Substitutions in a minibinder against a DUF2508 domain-containing protein

The target was a DUF2508 domain-containing protein. Its binding site was a helical surface with a nonpolar centre and a border of charged and polar side chains.

Target sequence: MFFRKRGKLRKEESDRLLRSIESMKERLDNEKHYVSHSVDPSDDVLARMRATESAYTFLLREARTQKMRQNKLVR

Starting minibinder, 73 residues: MSIDELAEMVERAVTAPDAVEAVIDILRAYYYGDGPPEFGRSLLTVGEALLRAAGETSPEVERLMRQVREAVQ

Backbone model:
Amino acid sequence: MFFRKRGKLRKEESDRLLRSIESMKERLDNEKHYVSHSVDPSDDVLARMRATESAYTFLLREARTQKMRQNKLVR
Amino acid sequence: MSIDELAEMVERAVTAPDAVEAVIDILRAYYYGDGPPEFGRSLLTVGEALLRAAGETSPEVERLMRQVREAVQ
């Protein structure tokens, strides 16, 4: 499978990307909430949250590179 | 592959019961898809975080990580 040329995404592709970003943000927020309300979160729970954050940050960065500025990305 | 397809692969990897296999899938898609080097460097960062979170690795995922590192120099 070859990567597409760097250009504007089609509407369907843009919608799927935004949905994945929003899903990842919701997951990250839930994990942060769980950690903040846990008495003694395990090291593996903390590592999961950091991995989710890394994935979310990557997706936001790549969306910006794809010039998604007109999209109403979740704040 | 497109960024939306990659985003779905990464999303599944975060929830995957087998993080090693999920990272292998992502790295194979990048490496054999001959993706741009900046993309590969970002995927290495994500893959390392996922493997650390799982506390797991394998000879295959380590080989792919090395191959991708060499490709994106």
């Amino acid at each position: 499978m070859f990567f597409r040329k760097r250009g504007k995404l089609r509407k369907e592709e843009s919608d799927r990307l935004l949905r994945s970003i929003e899903s990842m943000k919701e997951r990250l927020d839930n994990e942060k909430h769980y950690v903040s309300h846990s008495v003694d979160p395990s090291d593996d729970v903390l590592a999961r949250m950091r991995a989710t954050e890394s994935a979310y940050t990557f997706l936001l960065r790549e969306a910006r590179t794809q010039k998604m500025r007109q999209n109403k990305l979740v704040r | 592959m497109s960024i939306d397809e990659l985003a779905e692969m990464v999303e599944r990897a975060v929830t995957a019961p087998d993080a090693v296999e999920a990272v292998i899938d992502i790295l194979r898609a990048y490496y054999y898809g001959d993706g741009p080097p900046e993309f590969g460097r970002s995927l290495l960062t994500v893959g390392e975080a996922l493997l650390r979170a799982a506390g797991e690795t394998s000879p295959e995922v380590e080989r792919l990580m090395r191959q991708v590192r060499e490709a994106v120099q």

The centre of the site included target Leu17, Met24, Ala51, Ala55 and Phe58, and its border included Glu13, Arg16, Arg48, Arg61 and Glu62. The binder met this surface mainly through its first and third helices. All structures and binding outcomes were computational predictions, not measurements. Each mutant was made from, and compared with, the best design at that point, termed the parent.

(1) L43H replaced a leucine in the binder's third helix that rested against target Phe58. With this substitution, affinity for the target was predicted to decrease. The mutant could not be placed on the target with confidence. Histidine is more polar than leucine and probably made a poorer partner for the phenyl ring.

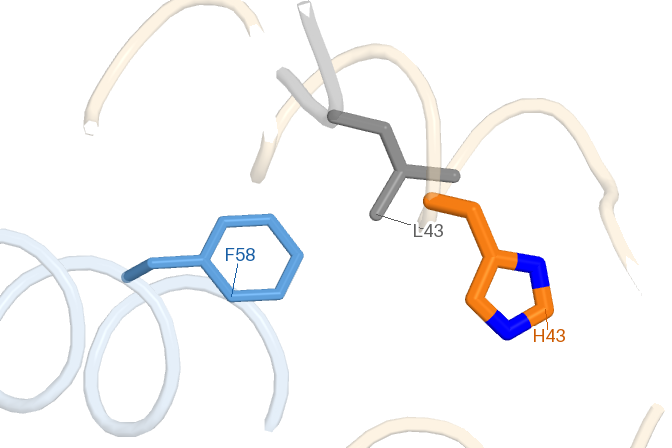
L43H beside target Phe58, with the old side chain in gray, the new one in orange and the target's residues in blue. Dashes in these pictures mark polar contacts in a single prediction; only those that persist from model to model count as bonds in the text.

(2) A29L enlarged a second-helix alanine that only grazed target Phe3. The mutant was predicted to be a poorer binder than the parent, and it gave no reliable model of the complex. So marginal a contact did not explain the loss, although leucine may have crowded the binder's own helices.

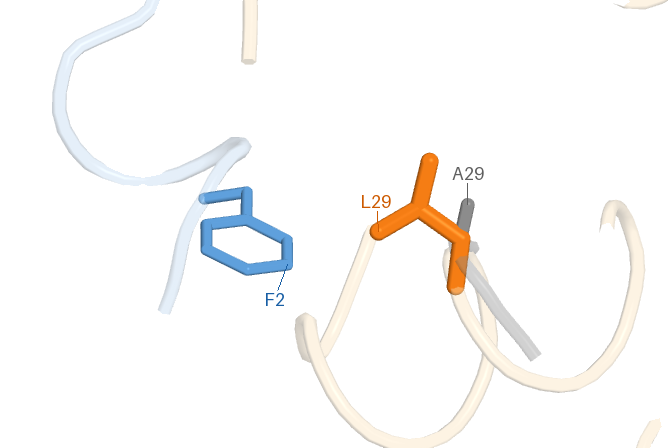
A29L, shown with target Phe2.

(3) G33P/S42E changed a loop glycine in faint contact with target Phe2 and Phe3, and a third-helix serine that lay against target Phe58 and hydrogen-bonded to Arg61. Together they yielded a looser binder in the prediction, with no well-defined binding mode. Proline may have strained the loop, or glutamate may have fitted badly beside Phe58, but the effects could not be separated.

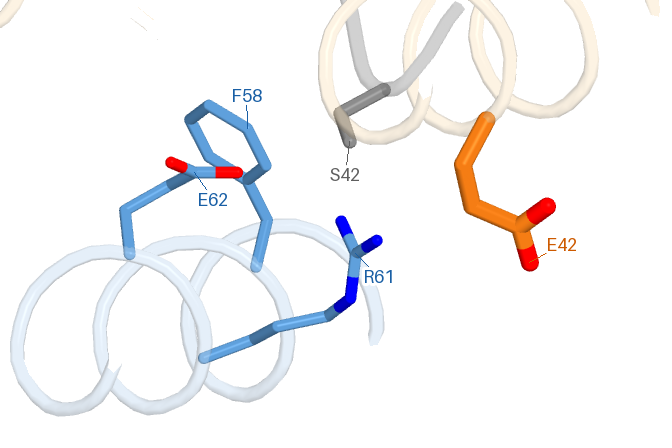
S42E laid onto the parent's pose, with target Phe58, Arg61 and Glu62.

(4) I3R/L50I altered the first and third helices. Binder Ile3 had packed against target Leu9, Leu17, Glu62 and Gln66, whereas Leu50 only brushed target Arg48 and Ala51. The pair was a large gain for predicted binding, and this mutant became the parent. Arg3 formed a salt bridge with target Glu62, despite lying near the like charge of Arg69, and Ile50 scarcely reached Ala51. The binder also shifted: its Asp4 lost a salt bridge to target Arg16 and gained a hydrogen bond to Gln66, while its Glu8 paired with Arg16. The new charge pairs plausibly contributed, though neither substitution was tested alone.

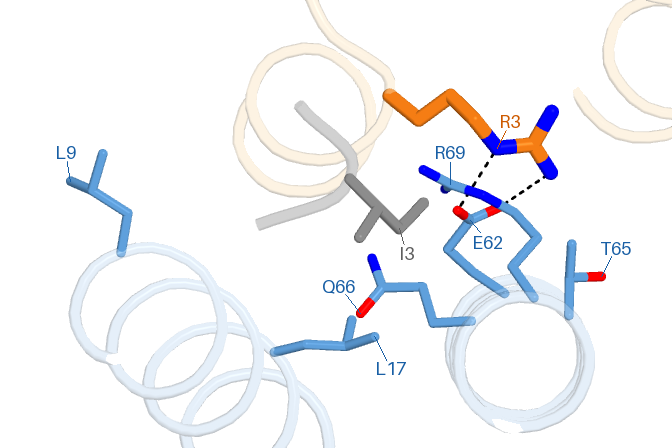
I3R among target Leu9, Leu17, Glu62, Thr65, Gln66 and Arg69.

(5) A53H put an imidazole ring on the third helix, where alanine had sat against target Ala47 and Arg48. The mutant's predicted engagement with the target faded sharply, and no dependable complex emerged. The helices probably approached too closely here to admit a ring.

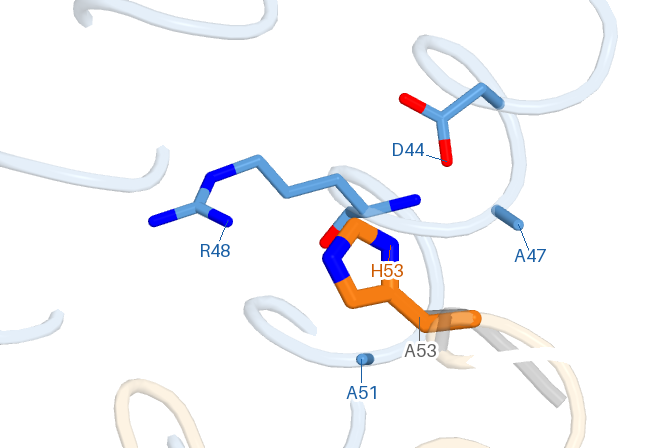
A53H with target Asp44, Ala47, Arg48 and Ala51.

(6) R3D reversed the charge of the binder arginine that paired with target Glu62 and lay near Arg69. Benchmarked against the parent, the mutant ranked far lower for predicted binding, and its position on the target was uncertain. Aspartate presumably exchanged attraction to Glu62 for repulsion, which supported a role for positive charge at binder position 3.

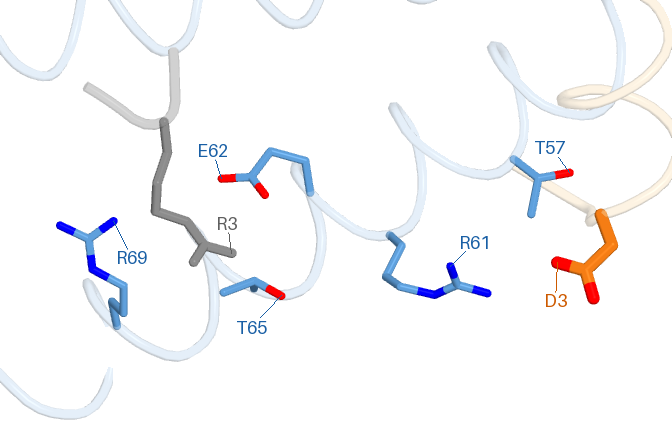
R3D laid onto the parent's pose, with target Thr57, Arg61, Glu62, Thr65 and Arg69.

(7) D4K/A7Y modified the first helix. Binder Asp4 had hydrogen-bonded to target Gln66 and lain close to the acidic Glu13 and Glu62, while Ala7 lightly touched target Leu17, Phe58 and Leu59. With both substitutions, affinity was expected to fall steeply. Tyr7 packed against those nonpolar residues and hydrogen-bonded to target Glu62 and Gln66, but Lys4 lacked the former hydrogen bond and sat near the positive charge of target Arg16. That repulsion, or the cost of accommodating tyrosine, may have outweighed the added contacts.

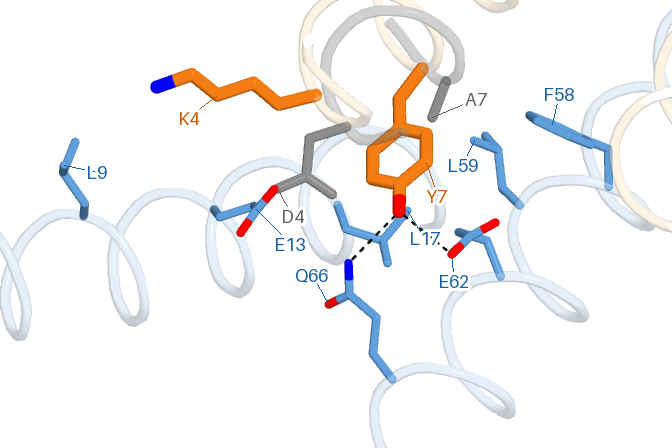
D4K/A7Y with target Leu9, Glu13, Leu17, Phe58, Leu59, Glu62 and Gln66.

(8) V14I/T15K changed neighbouring first-helix residues. Val14 had contacted target Met24 and made a backbone hydrogen bond to Arg48, and Thr15 had leaned on target Arg27. The mutant was modelled as a much poorer binder than the parent, without a trustworthy bound arrangement. Lysine may have been repelled by Arg27, or isoleucine may have crowded Met24.

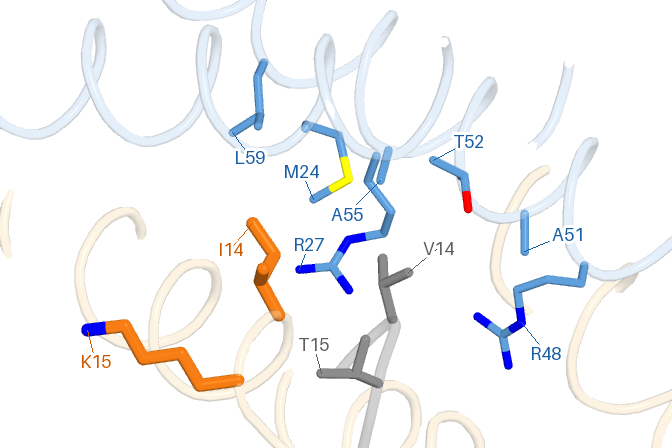
V14I/T15K laid onto the parent's pose, with target residues including Met24, Arg27 and Arg48.

(9) A53E introduced an acid in place of the binder alanine facing target Ala47 and Arg48. It yielded what was predicted to be a far looser binder, whose contacts could not be assigned reliably. Glutamate could in principle have paired with Arg48, but, like histidine, it probably needed more room than was available.

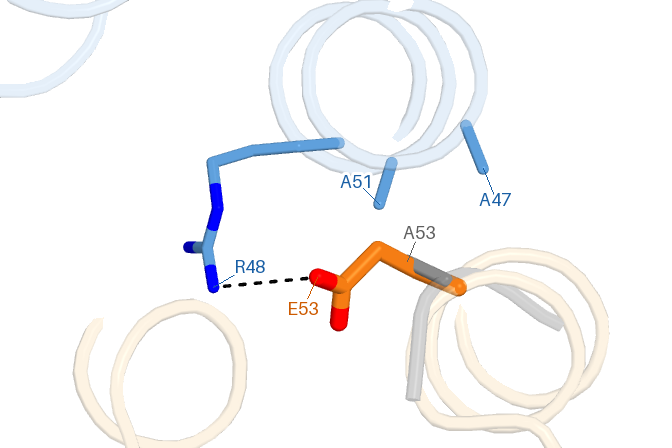
A53E with target Ala47, Arg48 and Ala51.

(10) V10F/F39I added an aromatic ring to the first helix and removed one from the third. Binder Val10 had packed against target Ala55 and Phe58, and binder Phe39 also met Phe58. The combination was a large loss for computed binding and left the binder's placement unresolved. Phenylalanine may have overfilled the space at position 10, although a contribution from Ile39 could not be excluded.

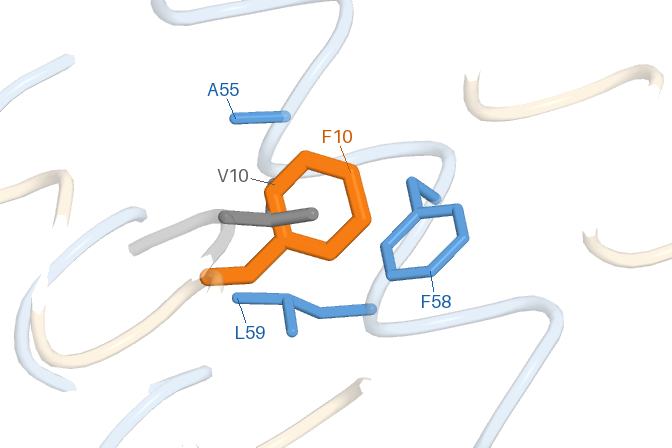
V10F laid onto the parent's pose, with target Ala55, Phe58 and Leu59.

(11) T45V exchanged a hydroxyl for a methyl group on a third-helix residue that just reached target Ser54. Modelled engagement with the target weakened greatly, and no convincing complex was obtained. The parent's contacts did not account for so large an effect from a side chain of nearly the same shape.

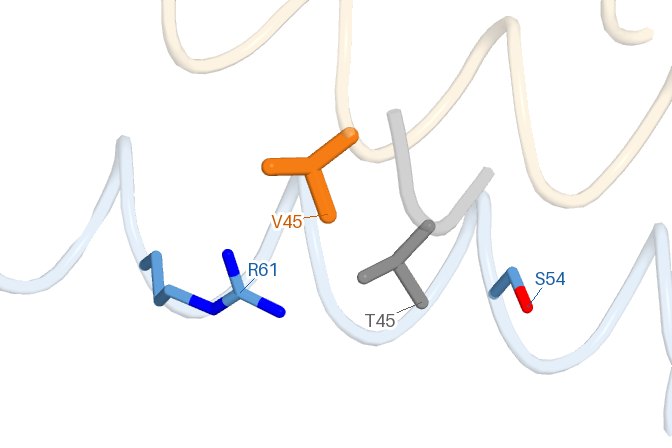
T45V with target Ser54 and Arg61.

(12) V10S placed a small polar side chain where the binder's valine had covered target Ala55 and Phe58. Set against the parent, the mutant ranked much lower in predicted binding and had no clear orientation on the target. Serine probably left this nonpolar patch poorly filled and brought a hydroxyl into surroundings ill suited to it.

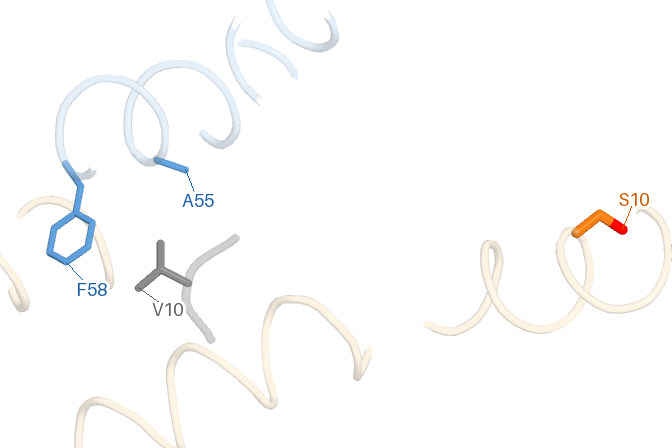
V10S laid onto the parent's pose, with target Ala55 and Phe58.

(13) V14W/A53D replaced the binder valine adjoining target Met24 and Arg48, and the alanine adjoining target Ala47 and Arg48. With these changes, affinity was predicted to drop substantially, and the bound structure was uncertain. Aspartate fitted the pattern of larger residues faring badly at position 53, but the bulk of tryptophan could equally have disrupted the interface.

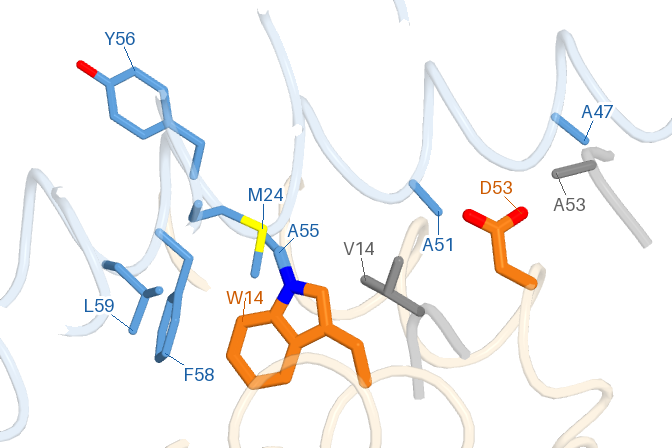
V14W/A53D with target residues including Met24, Ala47, Ala51 and Ala55.

(14) E11I/V46Q made a polar position nonpolar and a nonpolar position polar. First-helix Glu11 had hydrogen-bonded to target Ser20 and lain against Met24, while third-helix Val46 contacted target Ser54 and Ala55. The mutant was expected to be a far poorer binder than the parent and could not be positioned reliably. Loss of the hydrogen bond and burial of a longer, polar glutamine were both plausible causes.

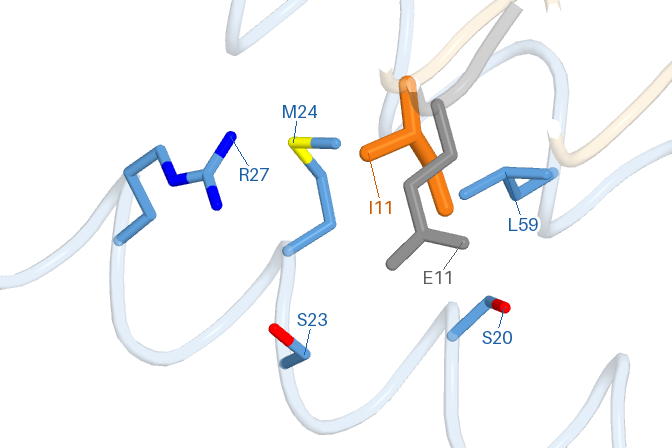
E11I with target Ser20, Ser23, Met24, Arg27 and Leu59.

(15) A53Q substituted an uncharged, flexible side chain for the binder alanine against target Ala47 and Arg48. In the computation, it yielded a much looser binder. Gln53 kept those neighbours and also reached target Ala51, but the backbone hydrogen bond between binder Val14 and target Arg48 disappeared. Since histidine, glutamate and glutamine each fared badly as single substitutions, size was a likelier cause than charge.

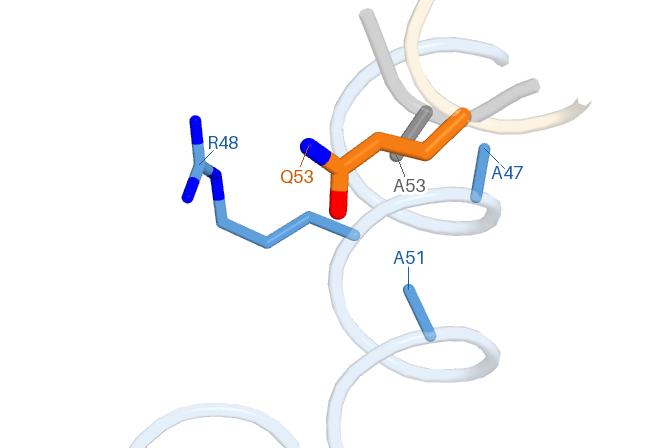
A53Q with target Ala47, Arg48 and Ala51.

(16) D4T removed the charge from the first-helix aspartate that hydrogen-bonded to target Gln66 and lay near Glu13 and Glu62. The substitution was a gain for predicted binding, and the mutant became the parent. Thr4 kept the hydrogen bond and packed against target Glu13 and Arg16. A neutral residue probably relieved repulsion from the glutamates without opposing Arg16, as lysine may have done.

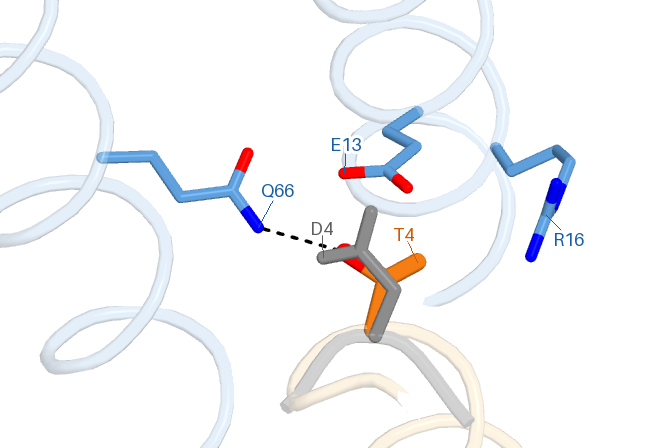
D4T with target Glu13, Arg16 and Gln66.

(17) F39R replaced the third-helix phenylalanine that lay against target Phe58 and Glu62. Predicted engagement with the target strengthened, and the substitution was kept. Arg39 formed a salt bridge with Glu62, while binder Arg3 came to rest against target Glu62, Thr65 and Gln66 instead of Arg69. Binder positions 39 and 42 no longer packed against Phe58, and Thr4 lost its hydrogen bond to Gln66. Better charge pairing around Glu62 apparently outweighed these losses.

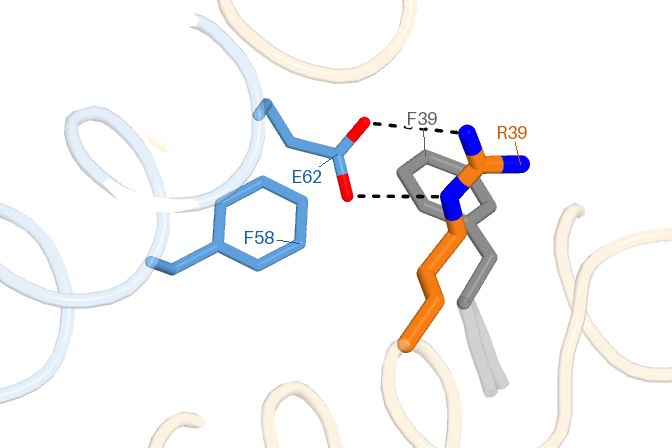
F39R with target Phe58 and Glu62.

The best design overall was mutant 17, which carried I3R/D4T/F39R/L50I. It ranked far above the starting design for predicted binding, and its interface was modelled with confidence.

Final sequence: MSRTELAEMVERAVTAPDAVEAVIDILRAYYYGDGPPERGRSLLTVGEAILRAAGETSPEVERLMRQVREAVQ

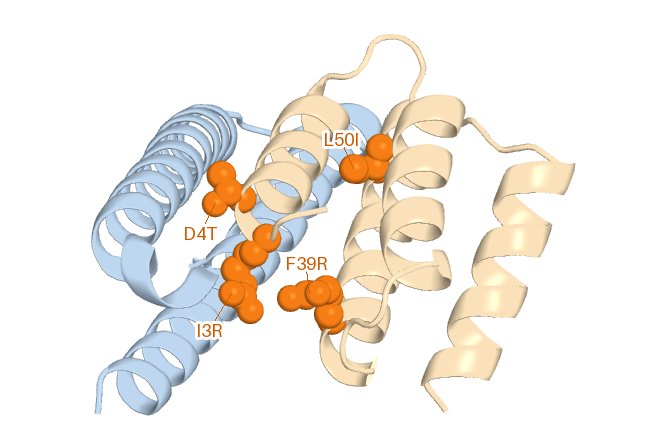
The final complex, with the target in pale blue, the binder in pale orange and the side chains of I3R/D4T/F39R/L50I as orange spheres.

Taken together, the predictions favored a binder that matched the target's charged border and fitted its nonpolar centre closely. At the border, this meant arginines at binder positions 3 and 39 directed at target Glu62, and a small neutral residue at position 4 beside the opposite charges of target Glu13 and Arg16. In the final model, binder Glu8 also paired with target Arg16, Glu11 hydrogen-bonded to target Ser20 and Ser23, and Ser42 to target Arg61, although none of these residues was varied alone.

At the centre, the predictions favored aliphatic side chains: binder Val10 and Leu43 against target Phe58, and a residue as small as alanine at position 53 against target Ala47 and Arg48. Binder Val14 and Val46 extended this surface, with support only from double mutants. The changes to avoid were an acid at position 3, polar residues at 10 or 43, and larger side chains at 53. Binder Ala29 and Thr45 were also preferred to the replacements tried, despite making little contact with the target.